Engineer: The target is the outer-membrane lipoprotein carrier protein from unclassified Betaproteobacteria: MRQLVITLFFLLPLAAHAAGTQRLTQFFDKTTSLRAQFEQVVTDNRGQKVQEVSGTMQILRPGKFRWDYRQPYEQEIVGDGTRIWLYDPELNQVTVRNMSLAIGSSPAALLAGSKEVEKNFTLQDMKSSDGLEWVTATPKEADSGFDQVRLGFGKLGLERMELQDSYGNLTAIRFSSVETNPGLGQHIFMFKPPAGADIVGE

The starting minibinder has 82 residues: KLNSVAVVFIALEILMIYRQSKTREQRRRNYKKLLDLYLENGGDEDDDYDFDYDNEDDSDEELFEKFKKFPKFAIRKIVEKQ

This is the structural model for those sequences.
């Protein structure tokens, strides 16, 4: 006697989106500007904390951003759409580089990028027990300077960002007081070197 | 040769290590890290610098002055060589 087993595998839904990846896609599609407070901690490959700073951040898509470190020290990182500026008031030194070559090196550049930046990453949902919807973005290019970017989305929007670099350093950022799509003046993203600053780069 | 992304990242790392160095012992340890970053990223041992992290004769003030000048010097040299 024959046992006939009918297997129906063709009707599985293929359109299901994982929650973290869907949140990132919505973020790129619907967030044109962002303002937040942040706390940043860098941990080295031995697990030692080597930086703890806080400040404010602002982005305006595409390609404009401002990161102001305020405590315990001041530092300004500004992307004006053409160049990235790094200003250190204590040293009175400005470093300037072409922004198209710098866009993958900072959290703000990744957040302020176009959807084309999203195409340069492999996206994977990440399970966690912290109540956030995480996505891992792995650069497709091997020499990008970092191994992974992770974004954690909560009820208030973007709440966490983590950068794993190629040397084993982990940068962990906590966002707070997040304003989605605030009106931001263009002057926020303009940088003028202070008089007498030591300017290096182009 | 370093690309523009790597240059900004190295500058940020140099400044981070500099700012984590608050005590005499931290400055002695982290000077070696700063020098390694400098040399690994286009720095030249023959450049005019005066950091001897093995010199036990330096006063705290002398060591602090050496340490304080290095980040600005290193960032300029790395950027200029790119």
């Amino acid at each position: 006697m024959r046992q006939l087993v009918i297997t129906l595998f063709f009707l599985l839904p293929l359109a299901a989106h994982a929650a973290g990846t869907q949140r990132l896609t919505q973020f790129f599609d619907k967030t044109t500007s962002l303002r937040a407070q942040f706390e940043q901690v860098v941990t080295d490959n031995r697990g030692q904390k080597v930086q703890e700073v806080s400040g404010t951040m602002q982005i305006l898509r595409p390609g404009k951003f401002r990161w102001d470190y305020r405590q315990p020290y001041e530092q300004e990182i500004v992307g004006d759409g053409t160049r990235i500026w790094l200003y250190d008031p204590e040293l009175n030194q400005v470093t300037v580089r072409n922004m198209s070559l710098a866009i993958g090196s900072s959290p703000a550049a990744l957040l302020a990028g176009s959807k084309e930046v999203e195409k340069n990453f492999t996206l994977q949902d990440m399970k966690s027990s912290d109540g956030l919807e995480w996505v891992t973005a792995t650069p497709k290019e091997a020499d990008s300077g970092f191994d992974q970017v992770r974004l954690g989305f909560g009820k208030l929007g973007l709440e966490r960002m983590e950068l794993q670099d190629s040397y084993g350093n982990l940068t962990a950022i906590r966002f707070s007081s997040v304003e989605t799509n605030p009106g931001l003046g263009q002057h926020i993203f303009m940088f003028k070197p202070p008089a007498g600053a030591d300017i290096v780069g182009e | 040769k370093l690309n523009s992304v790597a240059v900004v990242f190295i500058a940020l790392e140099i400044l981070m290590i500099y700012r984590q160095s608050k005590t005499r012992e931290q400055r002695r340890r982290n000077y070696k890290k700063l020098l390694d970053l400098y040399l690994e990223n286009g720095g030249d041992e023959d450049d005019d610098y005066d950091f001897d992290y093995d010199n036990e004769d330096d006063s705290d003030e002398e060591l602090f002055e050496k340490f304080k000048k290095f980040p600005k010097f290193a960032i300029r040299k790395i950027v200029e060589k790119q």

Where does it sit?

Analyst: Binder helix 1 lies along the target's strands, meeting hydrophobic I77, I84 and L86 and acidic D88 and E90. Helix 4 reaches target Q93, D198 and V200. All structures and outcomes here come from prediction, and real binding may differ.

Engineer: Binder I17, in helix 1, has no stable contact. Is I17→Q worth synthesizing for tighter binding?

Analyst: Likely yes; predicted binding improves, and this variant becomes the parent. Q17 packs against target V50 and Q51, and the pose shifts, bringing binder L2 against target D143 and G145. A longer, polar side chain may suit this partly polar edge.

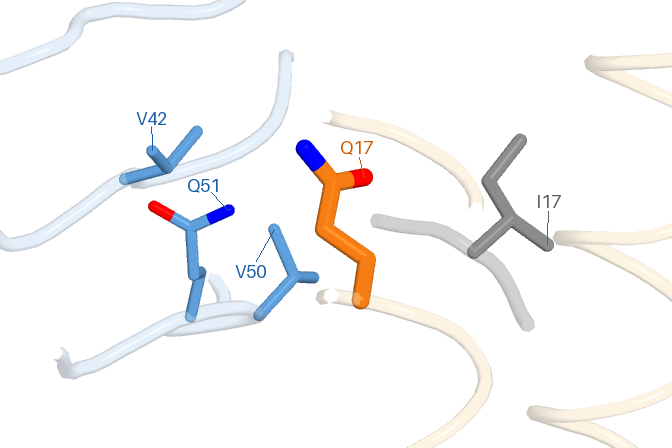
I17→Q beside target V50 and Q51, with the old side chain gray, the new orange and target residues blue. Throughout, dashed lines are the polar contacts of just the one model drawn; the discussion ignores those that don't recur across predictions.

Engineer: Next are K1→V, R19→V and K72→N. K1 grazes target D143, R19 forms salt bridges with D88 and E90, and K72 holds L91, Q93 and D198. Up, down or flat?

Analyst: Far down in the prediction, with no reliable pose. Removing positive charges facing acidic residues is a plausible cause, though no single mutation can be blamed.

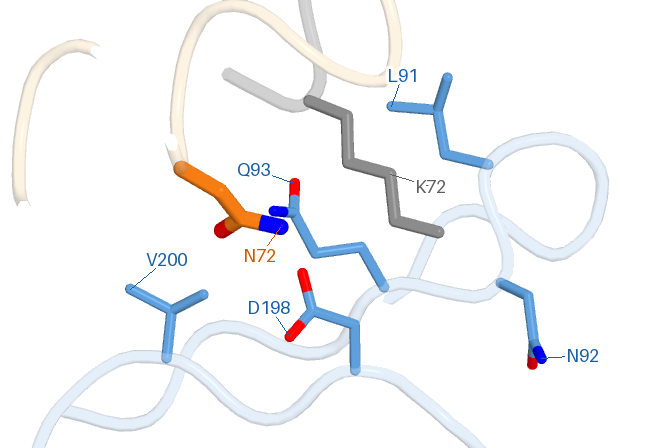
K72→N overlaid on the parent's pose, near target L91, Q93 and D198.

Engineer: L37, in binder helix 2, has no lasting contact. Is L37→Y a good idea?

Analyst: A bad one; predicted binding drops. Y37 only brushes target Y167, while binder E40 loses its hydrogen bond to that residue. The ring may disturb its neighbors for little return.

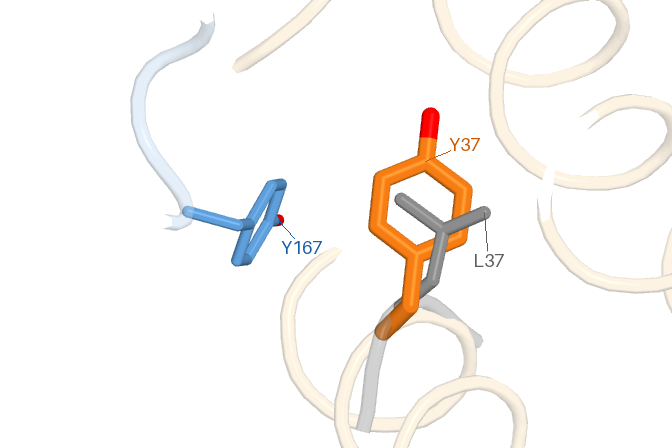
L37→Y near target Y167.

Engineer: What about L12→D, Q20→H and I75→M? L12 rests on target Q75, L86 and D88, Q20 on Q51 and Y73, and I75 on Q93. Worth making?

Analyst: No, it is predicted to bind far worse, and no dependable pose emerges. Aspartate beside hydrophobic L86 and acidic D88 looks costly, but the other mutations may contribute.

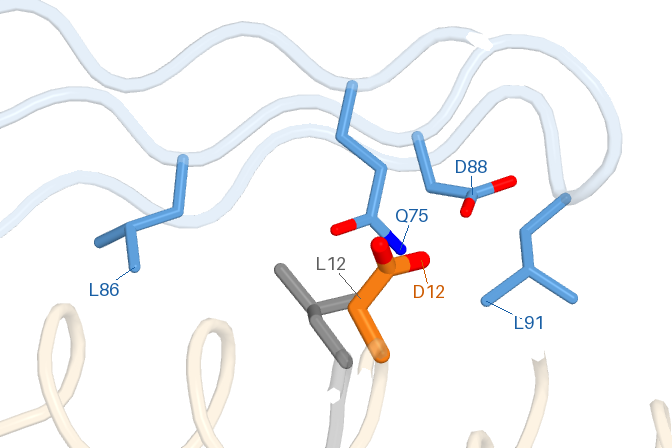
L12→D overlaid on the parent's pose, near target Q75, L86 and D88.

Engineer: L2, in the binder's opening loop, lies against target D143 and G145. Which way does L2→S move binding?

Analyst: It is predicted to stay flat, so the parent stands. S2 hardly reaches D143, suggesting that leucine's packing there adds little.

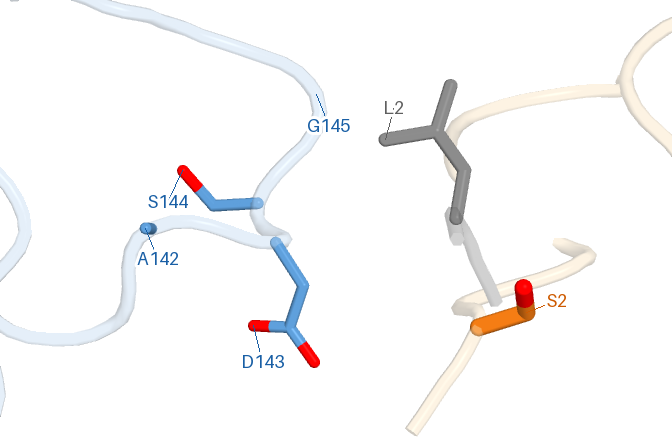
L2→S beside target D143 and G145.

Engineer: A6, early in helix 1, touches target S144. Good idea or bad, A6→N?

Analyst: Neither; modelled binding holds steady, and A6 stays. N6 meets target S105 and hydrogen-bonds to the D143 backbone, perhaps only replacing bonds to water.

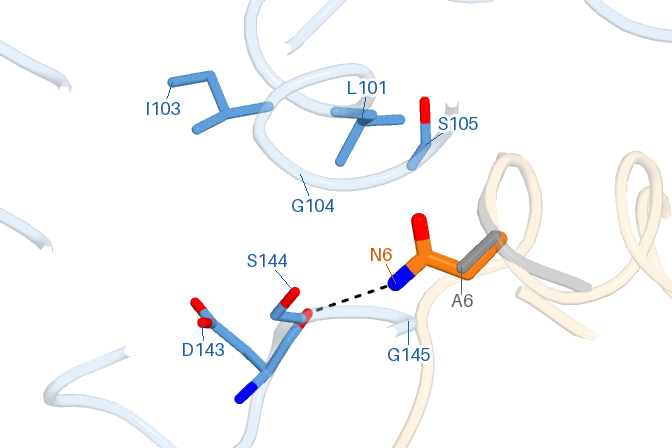
A6→N near target S105, D143 and S144.

Engineer: Consider F9→Y, L12→V and Q20→H. F9 sits against target I77, S106 and P107, L12 against Q75, L86 and D88, and Q20 against Q51 and Y73. Worth synthesizing?

Analyst: No, its predicted binding is weaker than the parent's. Y9 adds contact with target F146 and a hydrogen bond to Y69, but V12 keeps only Q75, and H20 loses Y73 and a bond to the E52 backbone. Those losses may outweigh the gains.

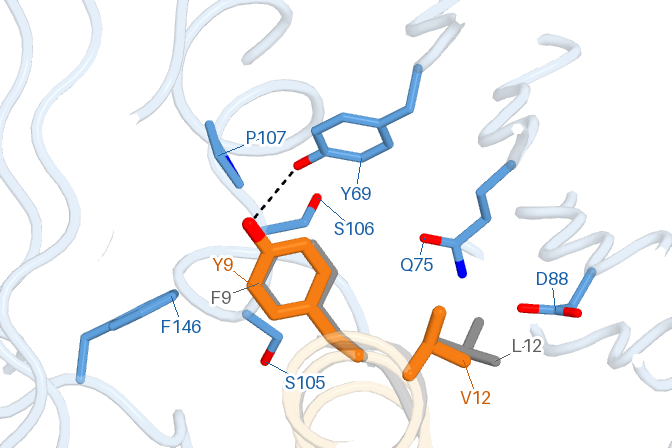
F9→Y and L12→V near target Y69, Q75 and P107.

Engineer: Now V5→A, L12→I and E13→K. V5 nestles among target I84, R97, L101, A102 and S105, L12 covers Q75, L86 and D88, and E13 hydrogen-bonds to Q40, Q51 and Y69. Up, down or flat?

Analyst: Down, by the prediction. A5 loses I84 and S105, I12 retains only Q75, and K13 trades its hydrogen bonds for a salt bridge with target D165. Thinner hydrophobic packing is one possible reason.

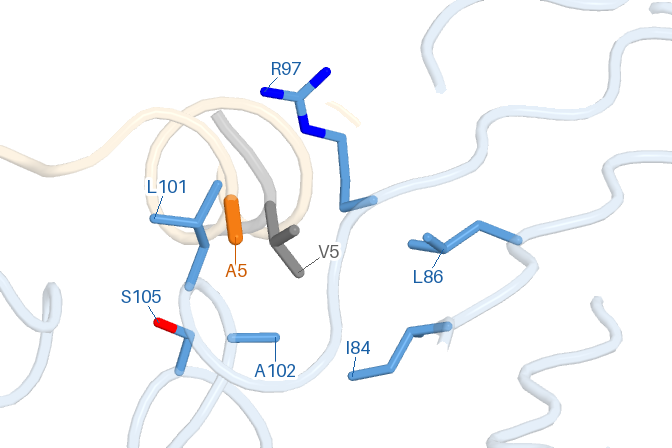
V5→A among target I84, R97, L101 and A102.

Engineer: Is combining R19→F, Q20→I and Q82→D a good idea? R19 pairs with target D88 and E90, Q20 bonds to the E52 backbone, and terminal Q82 skims R97.

Analyst: A bad one; predicted binding falls sharply, leaving no trustworthy pose. Hydrophobic side chains cannot make those polar bonds, which may explain it, though the mutations are not separated.

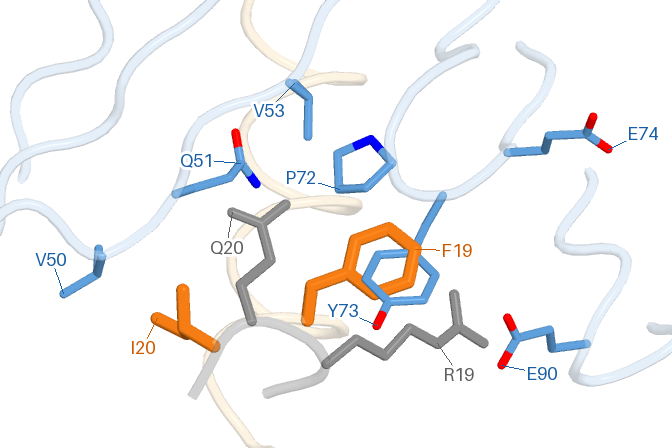
R19→F and Q20→I overlaid on the parent's pose, near target Q51, Y73 and E90.

Engineer: V79, in binder helix 4, leans on target R97 and V200. Is V79→R worth making?

Analyst: No, it is expected to bind far worse. R79 loses that packing and puts a positive charge near R97. Repulsion probably unsettles the interface, since binder V5 and V8 also lose contacts.

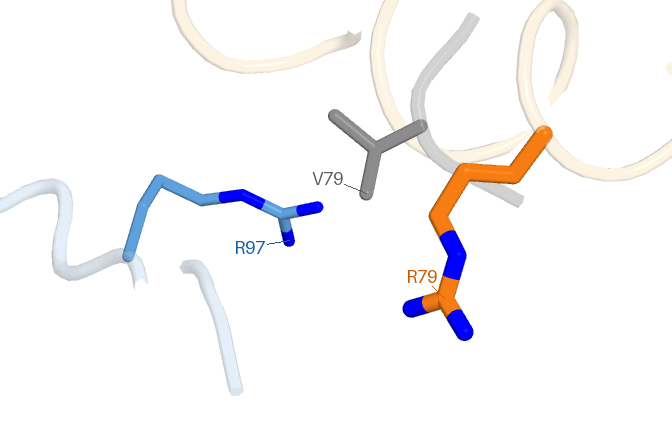
V79→R near target R97, with the parent overlaid on the variant's pose.

Engineer: E13 hydrogen-bonds to target Q40, Q51 and Y69. Up, down or flat after E13→D?

Analyst: Flat in the prediction, so E13 stays. The shorter D13 bonds only to Q51, which suggests glutamate's other bonds bring little net benefit.

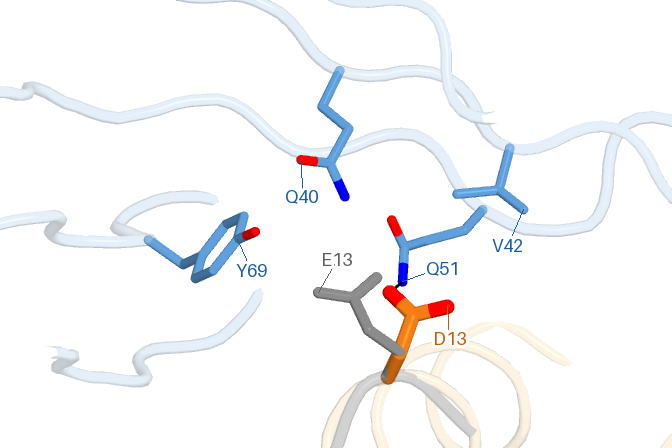
E13→D near target Q40, Q51 and Y69.

Engineer: Take F9→Y, E13→Q and L15→Y. F9 contacts target I77, S106 and P107, E13 has those same bonds, and L15 touches L91. Good idea or bad?

Analyst: Good; predicted affinity rises, making this the parent. Y9 adds target Y69 and F146, Q13 bonds to Q40, Q51 and Q75, and Y15 spans D88, E90 and L91, hydrogen-bonding to E90. Shedding a charge near acidic D165 and widening the packing could both help, but the credit cannot be divided.

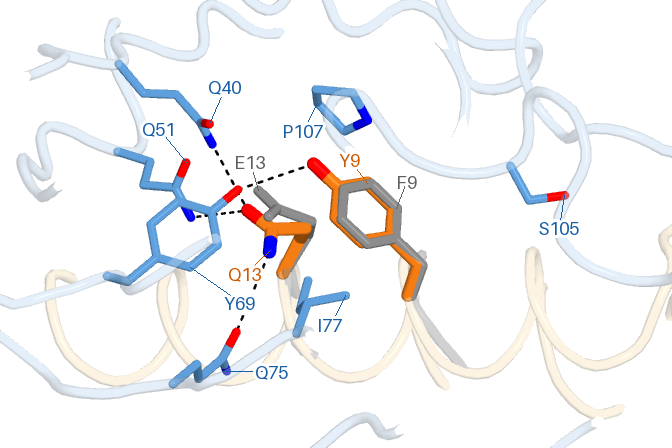
F9→Y and E13→Q near target Q40, Q51, Y69 and Q75.

Engineer: N30, in binder helix 2, makes no persistent contact. Is N30→Y worth synthesizing?

Analyst: Probably not; predicted binding looks unchanged. Y30 reaches target V50, but binder Y15 loses its bond to target E90, possibly cancelling the gain.

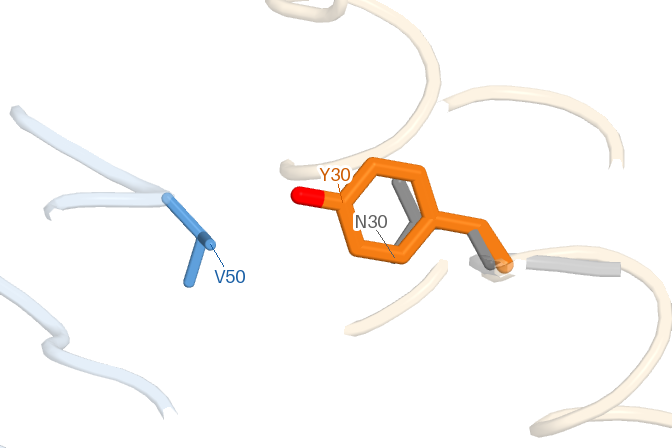
N30→Y beside target V50.

Engineer: D48, in binder helix 3, has no regular partner either. Which way does D48→S go?

Analyst: Modelled binding is flat, and the parent is unchanged. S48 also stays clear of the target, so the charge here seems unimportant.

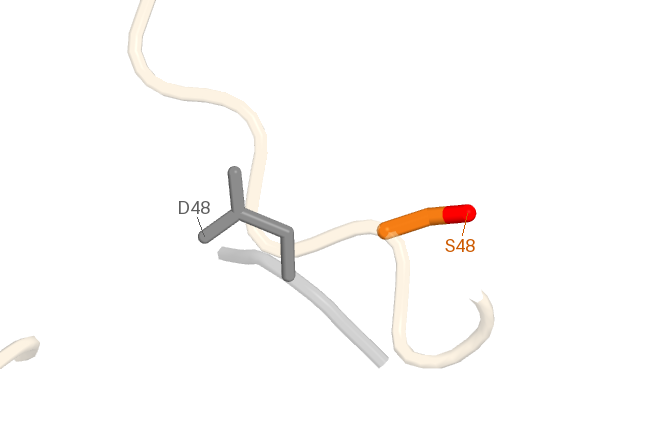
D48→S, with no target residue close enough to draw.

Engineer: How about reverting with Y9→F, Y15→L and Q17→I? Y9 bonds to target Y69, Y15 to E90, and Q17 touches V50 and Q51. Good idea?

Analyst: No, predicted binding drops. The pose shifts: F9 meets target F146 and D165, L15 touches only D88, and I17 loses contact. Since I17→Q is predicted to help alone, undoing it probably contributes.

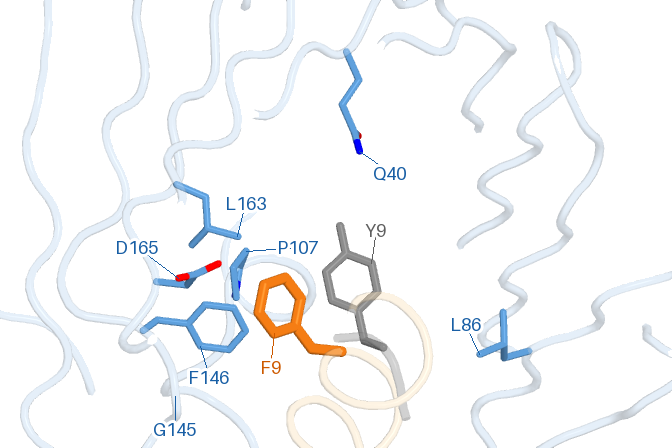
Y9→F near target P107, F146 and D165.

Engineer: Q26 and N30 in binder helix 2, and D44 in a loop, all lack stable contacts. Is Q26→E with N30→Y and D44→S worth making?

Analyst: Probably not; expected binding is about the same. E26 and S44 find no partner. Y30 again meets target V50, perhaps offset as binder Y15 and R19 lose their bonds to target E90.

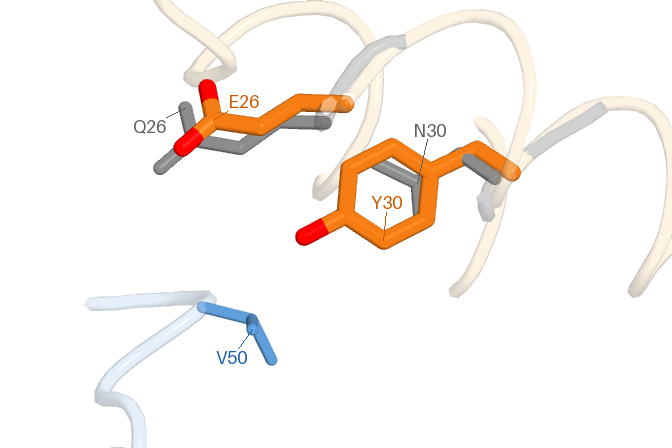
N30→Y and Q26→E, with target V50.

Engineer: Try Y9→F, D48→S and P71→V. Y9 bonds to target Y69 and packs against I77, S106, P107 and F146. D48 has no partner, and P71, in helix 4, touches L91. Up, down or flat?

Analyst: Up, by the prediction, so this becomes the parent. F9 keeps the packing without the hydrogen bond, S48 remains uninvolved, and V71 only grazes L91, which binder K68 now meets. D48→S is neutral alone, pointing toward the other mutations, but the contacts don't clearly explain the gain.

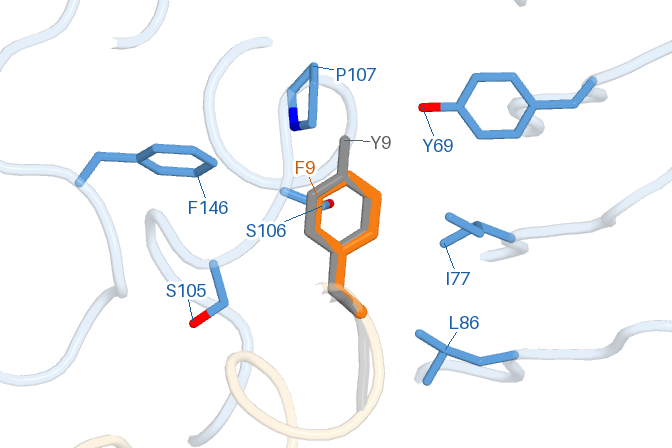
Y9→F among target Y69, I77, P107 and F146.

Engineer: Which design is best overall?

Analyst: That one, predicted to bind far better than the start, with a confidently modelled interface. It carries E13→Q, L15→Y, I17→Q, D48→S and P71→V: KLNSVAVVFIALQIYMQYRQSKTREQRRRNYKKLLDLYLENGGDEDDSYDFDYDNEDDSDEELFEKFKKFVKFAIRKIVEKQ

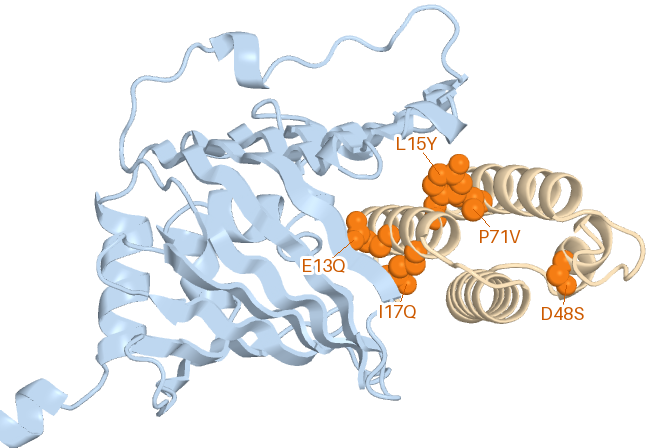
The final complex, with the target pale blue, the binder pale orange and side chains differing from the start as orange spheres.

Engineer: What does this target want from a binder?

Analyst: The predictions favor hydrophobic side chains along helix 1: V5 against target I84 and L101, an aromatic ring at position 9 against I77 and F146, and L12 on L86. Further along, they favor polar partners: Q13 and Q17 around target Q51, Y15 and R19 at E90, and Q20 at the E52 backbone. In helix 4, binder K72 holds target L91 and Q93, R76 pairs with D198, and V79 packs against R97 and V200. Many of these preferences rest on combined mutations or on contacts alone.

The clearest things to avoid are arginine at binder position 79 and, less severely, tyrosine at 37. Every variant replacing L12, R19 or Q20 also has weaker predicted binding, though none changes one of them alone.